Antibody Fv substitutions against an abortive infection family protein

The target is an abortive infection family protein from Gammaproteobacteria, possibly one domain of it: MADADSLLVSSGAPSVIDRIHTAMHGFLKAACKEAGVILPEGATLTQTYKALRTQHPALKLLGEHDGEIGRILASFAAVLDALNTLRNHGSVAHPNDKLIEVAEGSLVVNATRTIFHYLSQKLSL

The starting Fv, numbered sequentially along each chain, is: VH: QVQLVESGGNVVQPGRSLRLSCTASGFTFSDYAMHWVRQAPDKGLEWVAIISLKGIYKFYADSVKGRFTISRDNSKDTLYLQMNSLRAEDTAVYYCAKSNTPSITGSAMDVWGQGTTVTVSS VL: DIQMTQSPSTLSASVGDRVTITCRASQSVNDNLAWYQQKPGKAPKLLIYKASTLQSGVPSRFSGSGSGTEFTLTISGLQPDDFATYYCQQNYYLYTFGQGTKVEIK

The two are predicted to dock like this:
């Protein structure tokens, strides 16, 4: 991934949010395809994550057996849902991109990076 | 028409290695997760391992973890099981089996080979 | 690990009988359960998946029921071809077979 903090300063939050959304969705879809996880047509980012989390053996038992890790994994769905909403309304074609501050943009990007890093480690093993 | 054929079973001494092969035909091999299952003489079935579509995800029974490696070559429609540090308790007929869906979880095994026999004895 | 326990271990029955085999999981496996038939010297054959869905080509006298931790395979009107060993298998988390139930001629 590119340095998202640098992009937020130079390009603005909508461009970075769109790139992060696309990268995360692509990653999750590839993992689902490899694991044979069936997705509905036009599955959203959040739907794709939930399908992977509930069906992939590397993720499934962690969410079910460790109460606090399971709560964190469920919270990832909320983060990804928020990212999808911000992408849809905060694109460069929408006026509300001017309302997203660097700090809030950085929050969303770093939370998504944390999710990506965790999943990449768990699934690559 | 859908067929799985195992090969490579042999009689070997404990501590040795052996590689099993399973050749698939009659279906799109790369669209399905694949399993190894074994059955010791006069015993029940024991699941051994599963591999995902391109071989990125692999899972093993605790009894073989660290000693056995499942792999596949989709260009040859072939599944493999590398068995290292063999023990007497690994003596069994080894079956390859096809998942009935592409998924590595929640699926059953709808096509089985005839099996290949591995005997580990001194 | 999810352990699967079948009962009975051996069952004697006559042609025409209704036969019931029980499979118990050590924890809930939802409906992620399959049933297999195996005859001596042969590979297993899938009968039922998702607890109650009949595999294509399997006679309708076979049926499966249950969810969670307790499952049943029923053979209504046992035929000579049904004398075999039957295995349940969970596929909720990885894969575990039960120890098997041998159905013998009475």
């Amino acid at each position: 991934m590119a340095d998202a903090d640098s992009l937020l300063v130079s390009s603005g939050a909508p461009s970075v949010i769109d790139r992060i959304h696309t990268a995360m969705h692509g990653f999750l879809k590839a993992a689902c395809k490899e694991a044979g996880v069936i997705l509905p047509e036009g599955a959203t980012l959040t739907q794709t994550y939930k399908a992977l989390r509930t069906q992939h053996p590397a993720l499934k038992l962690l969410g079910e057996h460790d109460g606090e890790i399971g709560r964190i994994l469920a919270s990832f769905a909320a983060v990804l849902d928020a990212l999808n909403t911000l992408r849809n309304h905060g694109s460069v074609a929408h006026p509300n991109d001017k309302l997203i501050e660097v700090a809030e943009g950085s929050l969303v990007v770093n939370a998504t990076r944390t999710i990506f890093h965790y999943l990449s480690q768990k699934l690559s093993l | 028409q859908v067929q799985l054929v195992e090969s490579g079973g042999n009689v070997v001494q404990p501590g040795r290695s052996l590689r099993l092969s399973c050749t698939a035909s009659g279906f799109t091999f790369s669209d399905y997760a694949m399993h190894w299952v074994r059955q010791a003489p006069d015993k029940g079935l024991e699941w051994v391992a599963i591999i995902s579509l391109k071989g990125i995800y692999k899972f093993y029974a605790d009894s073989v973890k660290g000693r056995f490696t499942i792999s596949r070559d989709n260009s040859k429609d072939t599944l493999y099981l590398q068995m290292n540090s063999l023990r007497a308790e690994d003596t069994a007929v080894y079956y390859c089996a096809k998942s009935n869906t592409p998924s590595i979880t929640g699926s059953a095994m709808d096509v089985w080979g005839q099996g290949t026999t591995v005997t580990v004895s001194s | 690990d999810i352990q699967m326990t079948q009962s009975p271990s051996t069952l004697s029955a006559s042609v025409g009988d209704r036969v019931t085999i029980t499979c118990r999981a050590s924890q809930s496996v939802n409906d992620n359960l399959a049933w297999y038939q195996q005859k001596p010297g042969k590979a297993p054959k899938l009968l039922i998946y998702k607890a109650s869905t009949l595999q294509s080509g399997v006679p309708s006298r076979f049926s499966g029921s249950g969810s969670g931790t307790e499952f049943t395979l029923t053979i209504s009107g046992l035929q000579p071809d049904d004398f075999a060993t039957y295995y349940c298998q969970q596929n909720y988390y990885l894969y575990t077979f039960g120890q098997g139930t041998k159905v013998e001629i009475k």

All structures and outcomes described here are computed predictions, and none has been verified by measurement.

Trial 1. Predicted binding with heavy-chain S52->N worsens sharply relative to the starting design, the first parent. In the parent, S52 in CDR-H2 lies against target E34 and hydrogen-bonds to it, while the variant cannot be placed reliably on the target. Asparagine can also donate hydrogen bonds, so its greater size or different geometry is the likely problem.

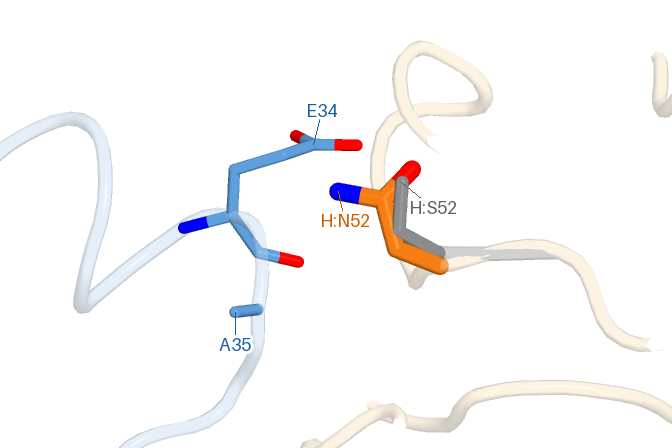
Heavy-chain S52->N is overlaid on the parent's pose near target E34 and A35, with the old side chain gray, the new one orange and target residues blue. Throughout, dashed lines are the polar contacts of just the one model drawn; the text goes by what most predictions agree on, which may be fewer bonds.

Trial 2. With heavy-chain I104->L and light-chain L94->F, the binder likely ranks below the parent. In CDR-H3, L104 keeps the backbone-to-backbone hydrogen bond with target A35 and still touches A35 and P57, but loses isoleucine's contact with H56. F94 in CDR-L3 meets target P57 as leucine does, while heavy-chain T105 loses target Q55. The fit seems looser, though either substitution could be responsible.

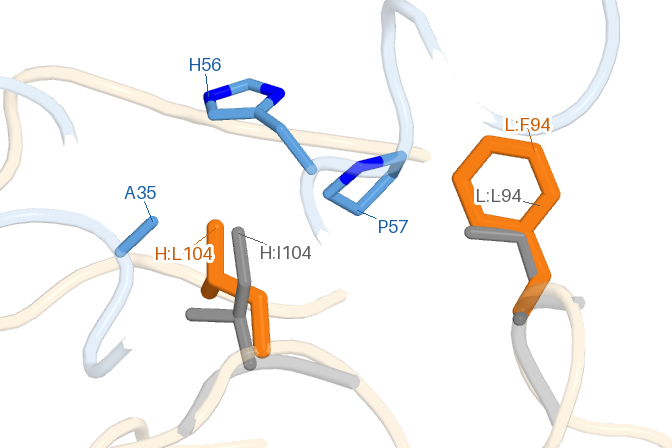
Heavy-chain I104->L and light-chain L94->F are shown with target A35, H56 and P57.

Trial 3. In the presence of heavy-chain K54->F and light-chain Y92->R, modelled binding appears greatly diminished. The parent's K54 touches target E34 and hydrogen-bonds to it through the backbone, while the backbone of Y92 bonds to target K60. No dependable pose emerges for the variant. Arginine might be repelled by K60, or phenylalanine might disturb CDR-H2, but the two effects cannot be separated.

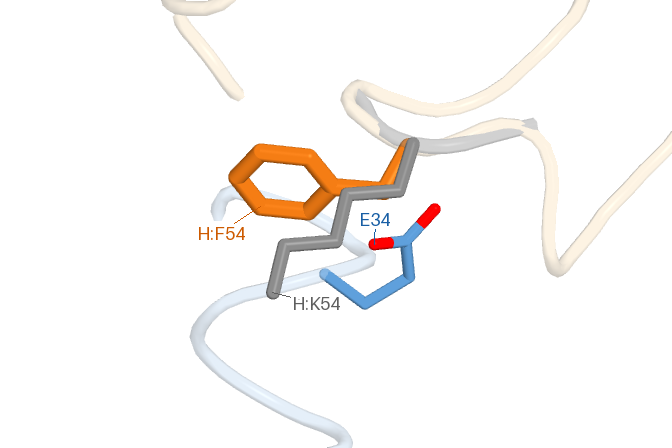
Heavy-chain K54->F is overlaid on the parent's pose beside target E34.

Trial 4. Introducing heavy-chain F59->I and light-chain Y92->R greatly lowers predicted affinity. The ring of F59 covers target H56, P57 and A58, a surface that the smaller, branched isoleucine may fit poorly. The variant's position on the target is uncertain, and because Y92->R is present again, the loss cannot be assigned to position 59.

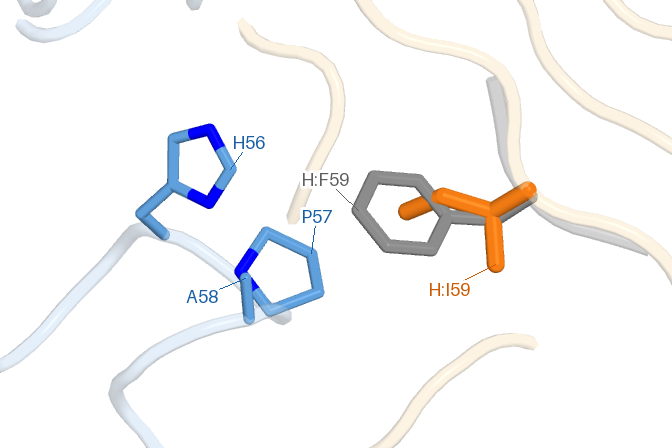
Heavy-chain F59->I is overlaid on the parent's pose near target H56, P57 and A58.

Trial 5. As a result of heavy-chain S52->A and F59->K, expected affinity decreases steeply. Alanine lacks the hydroxyl that bonds to target E34, and lysine puts a flexible, charged chain where a ring lies against target H56, P57 and A58. Either could explain why the variant finds no convincing binding mode.

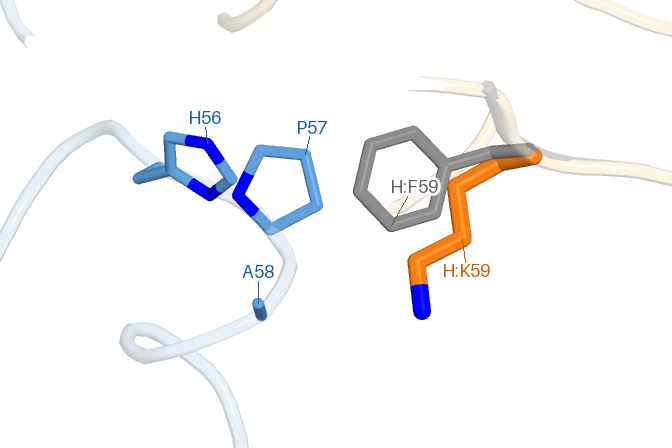
Heavy-chain F59->K is overlaid on the parent's pose near target H56, P57 and A58.

Trial 6. Predicted binding with light-chain L94->N worsens. Leucine rests against target P57, whereas asparagine makes no lasting contact with the target. Light-chain Y92 picks up target L61, but heavy-chain T105 loses target Q55. A polar amide is probably a poor partner for proline's nonpolar ring.

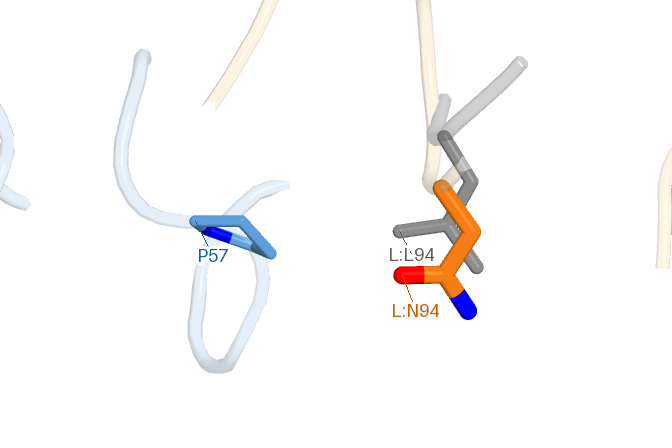
Light-chain L94->N is shown with target P57.

Trial 7. With heavy-chain K54->Q, the binder likely ranks above the parent, and this variant becomes the new parent. Like lysine, glutamine touches target E34 and hydrogen-bonds to it through the backbone, so these contacts do not explain the gain. The result does suggest that a positive charge is unnecessary here, even beside a glutamate.

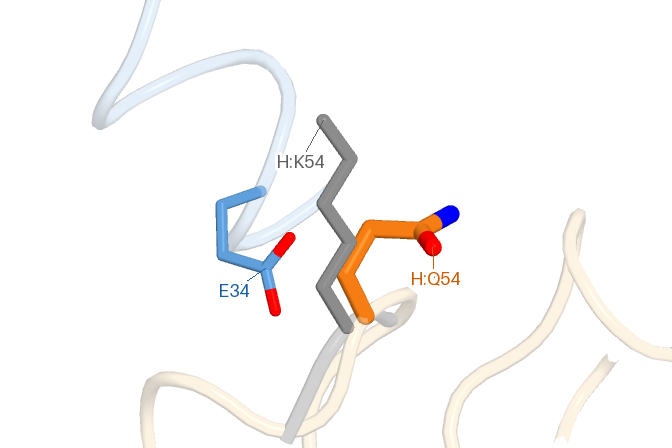
Heavy-chain K54->Q is shown with target E34.

Trial 8. In the presence of heavy-chain L53->W and G55->I, computed binding appears much weaker, and the variant has no reliable pose. In the parent, both residues hydrogen-bond to target E34 through their backbones, and L53 also lies against it. Tryptophan may crowd the site, or isoleucine may prevent a backbone conformation that glycine allows.

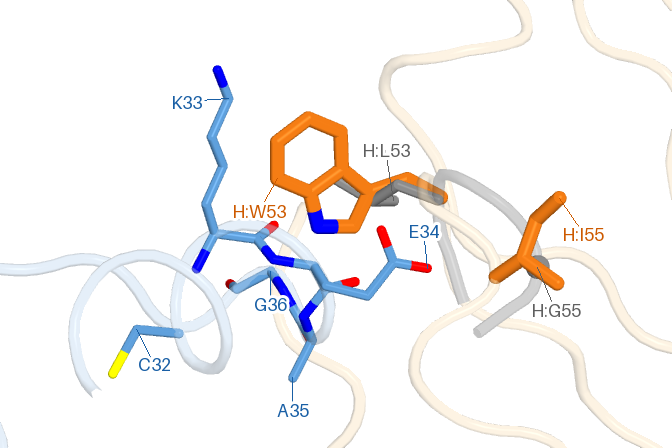
Heavy-chain L53->W and G55->I are overlaid on the parent's pose beside target C32 through G36.

Trial 9. Introducing heavy-chain T105->S and A108->G keeps predicted affinity about level, so the parent is retained. S105 preserves threonine's contact with target Q55 and adds a hydrogen bond to that residue's backbone. Heavy-chain L53 also reaches target G36, while position 108 has no stable target contact before or after. Added contacts evidently need not bring a net gain.

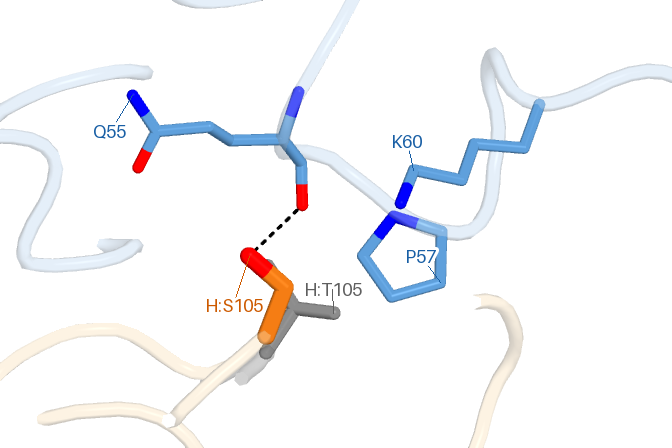
Heavy-chain T105->S is shown with target Q55, P57 and K60.

Trial 10. As a result of heavy-chain I104->F, predicted affinity falls markedly. Both residues touch target A35 and P57 and share a backbone hydrogen bond with A35, so the contacts alone do not account for the drop. The site may suit the compact, branched shape of isoleucine better than a broad ring.

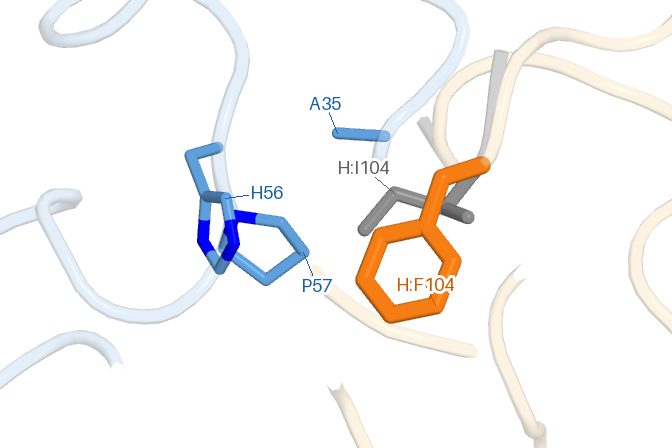
Heavy-chain I104->F is shown with target A35, H56 and P57.

Trial 11. Modelled binding with heavy-chain S99->G and T105->S improves, and both substitutions pass into the new parent. S105 again adds a hydrogen bond to the backbone of target Q55, and heavy-chain L53 again gains target G36. Position 99 makes no persistent target contact as either residue. The same contacts appear in trial 9 without a gain, so glycine at 99 may help CDR-H3 settle, or A108->G may have offset a benefit there. Neither substitution is tested alone.

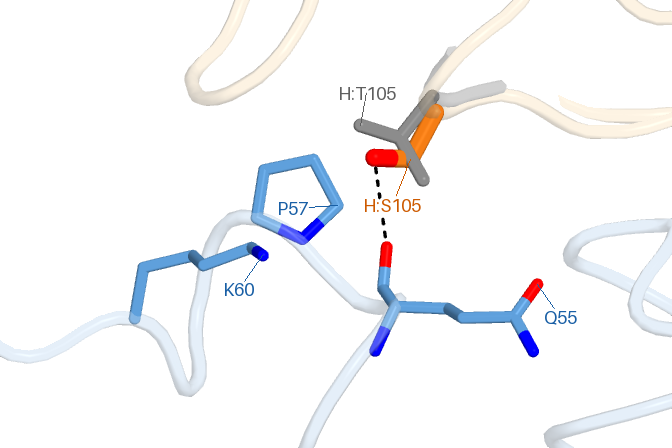
Heavy-chain T105->S is shown with target Q55, P57 and K60.

Trial 12. With heavy-chain Y57->N, the binder likely ranks below the parent. Tyrosine spans target A31, E34, A35, H56 and L123. Asparagine hydrogen-bonds to H56 and the backbone of L123 but gives up A31, E34 and A35, and heavy-chain L53 loses a backbone hydrogen bond to E34. The ring's broad coverage seems to be worth more than the new polar bonds.

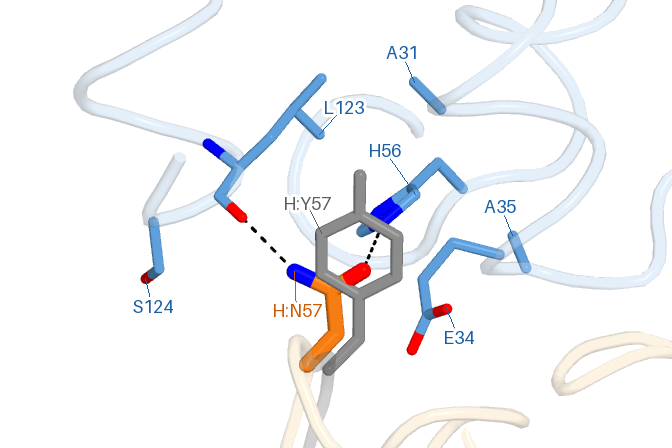
Heavy-chain Y57->N is shown with target A31, E34, A35, H56, L123 and S124.

Trial 13. In the presence of heavy-chain I56->L, predicted binding appears essentially unaffected, and the parent keeps isoleucine. Both residues touch target E34 and hydrogen-bond to it through the backbone. That bond does not involve the side chain, which may explain why a similar aliphatic residue is tolerated.

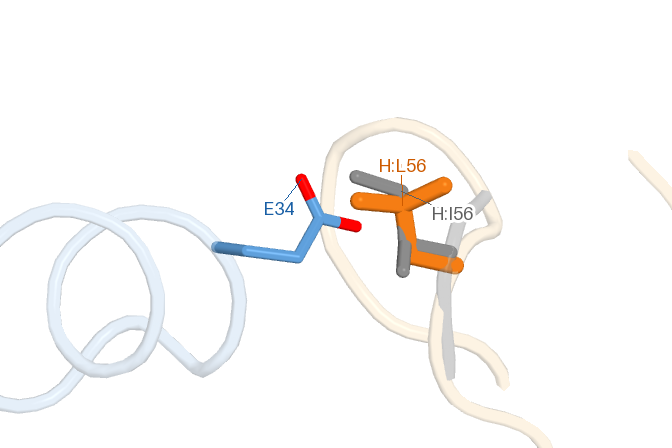
Heavy-chain I56->L is shown with target E34.

Trial 14. Introducing heavy-chain F59->M and I104->Y lowers expected affinity substantially. Methionine keeps target P57 but loses H56 and A58, while Y104 retains isoleucine's contacts with A35, H56 and P57. Heavy-chain S105 shifts its packing from target Q55 to P57, and light-chain L94 loses P57. A ring at 104 may be disruptive, as trial 10 suggests, but reduced coverage at 59 could also contribute.

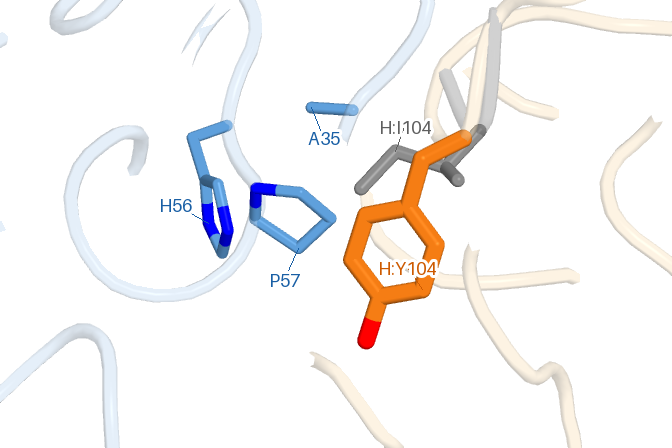
Heavy-chain I104->Y is shown with target A35, H56 and P57.

Trial 15. As a result of heavy-chain S52->R and Y57->W, computed affinity decreases sharply, and no trustworthy pose remains. Arginine could in principle pair with target E34, but it is far larger than the serine that bonds there. Tryptophan likewise enlarges the ring that fits between target A31, E34, A35, H56 and L123. Crowding at either position is plausible.

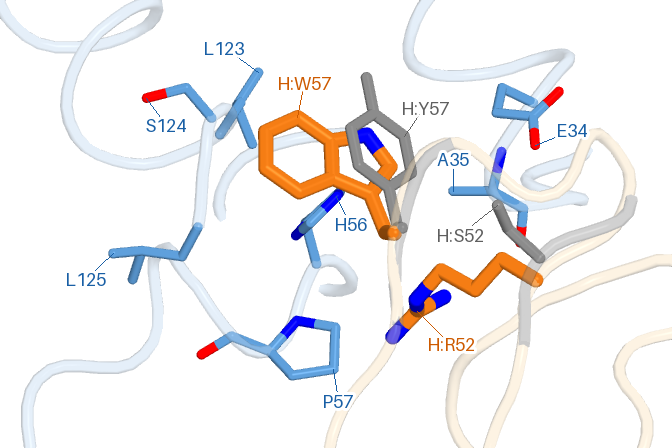
Heavy-chain S52->R and Y57->W are overlaid on the parent's pose near target E34, A35, H56, P57 and L123 through L125.

Trial 16. Predicted binding with heavy-chain L53->R and S105->R worsens greatly. In the parent, L53 touches target E34 and G36, and S105 sits close enough to bond to the backbone of target Q55. The variant cannot be positioned with confidence, perhaps because one or both sites lack room for a long, charged side chain.

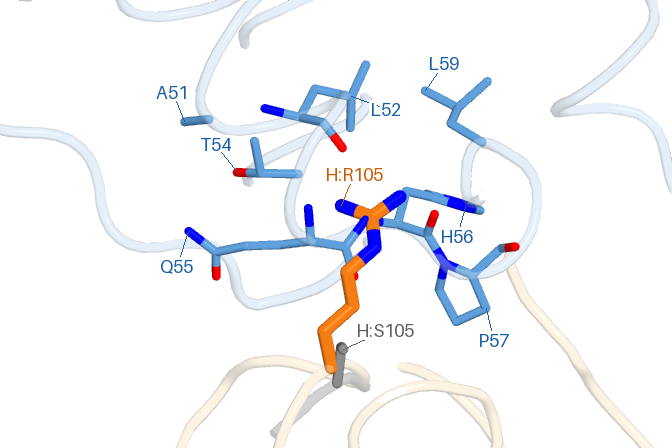
Heavy-chain L53->R and S105->R are represented by S105->R, overlaid on the parent's pose near target T54, Q55, H56 and P57.

The best design overall comes from trial 11 and carries heavy-chain K54->Q, S99->G and T105->S. It is predicted to bind far better than the starting design, with moderate confidence in its modelled interface.

Its sequence is: VH: QVQLVESGGNVVQPGRSLRLSCTASGFTFSDYAMHWVRQAPDKGLEWVAIISLQGIYKFYADSVKGRFTISRDNSKDTLYLQMNSLRAEDTAVYYCAKGNTPSISGSAMDVWGQGTTVTVSS VL: DIQMTQSPSTLSASVGDRVTITCRASQSVNDNLAWYQQKPGKAPKLLIYKASTLQSGVPSRFSGSGSGTEFTLTISGLQPDDFATYYCQQNYYLYTFGQGTKVEIK

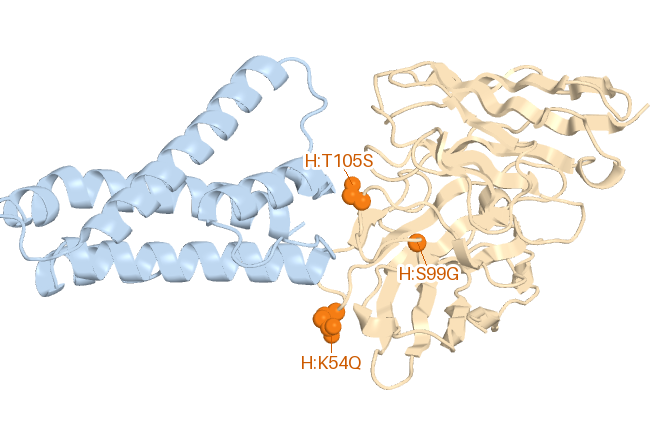
The final complex is shown with the target pale blue, the binder pale orange and the side chains that differ from the start as orange spheres.

The predictions favor a binder that surrounds target E34 with hydrogen bonds from the heavy-chain S52 hydroxyl and the backbone of heavy-chain residues 53 to 56. In that loop they favor small serine at 52, glutamine over lysine at 54, and either isoleucine or leucine at 56. L53 and G55 seem best kept, although they are only changed alongside other residues.

Around target A35, H56 and P57, the predictions favor well-fitted, largely nonpolar surfaces: heavy-chain Y57, F59 and I104, and light-chain L94, with the evidence for F59 coming only from paired substitutions. Light-chain Y93 extends this patch to target K60 and L62. Heavy-chain S105, which bonds to the backbone of target Q55, is favored in combination with G99. The predictions argue against larger residues at heavy-chain 52, aromatic rings at heavy-chain 104, and asparagine at heavy-chain 57 or light-chain 94. Every variant with an added arginine also fares much worse in the model, though each carries a second substitution.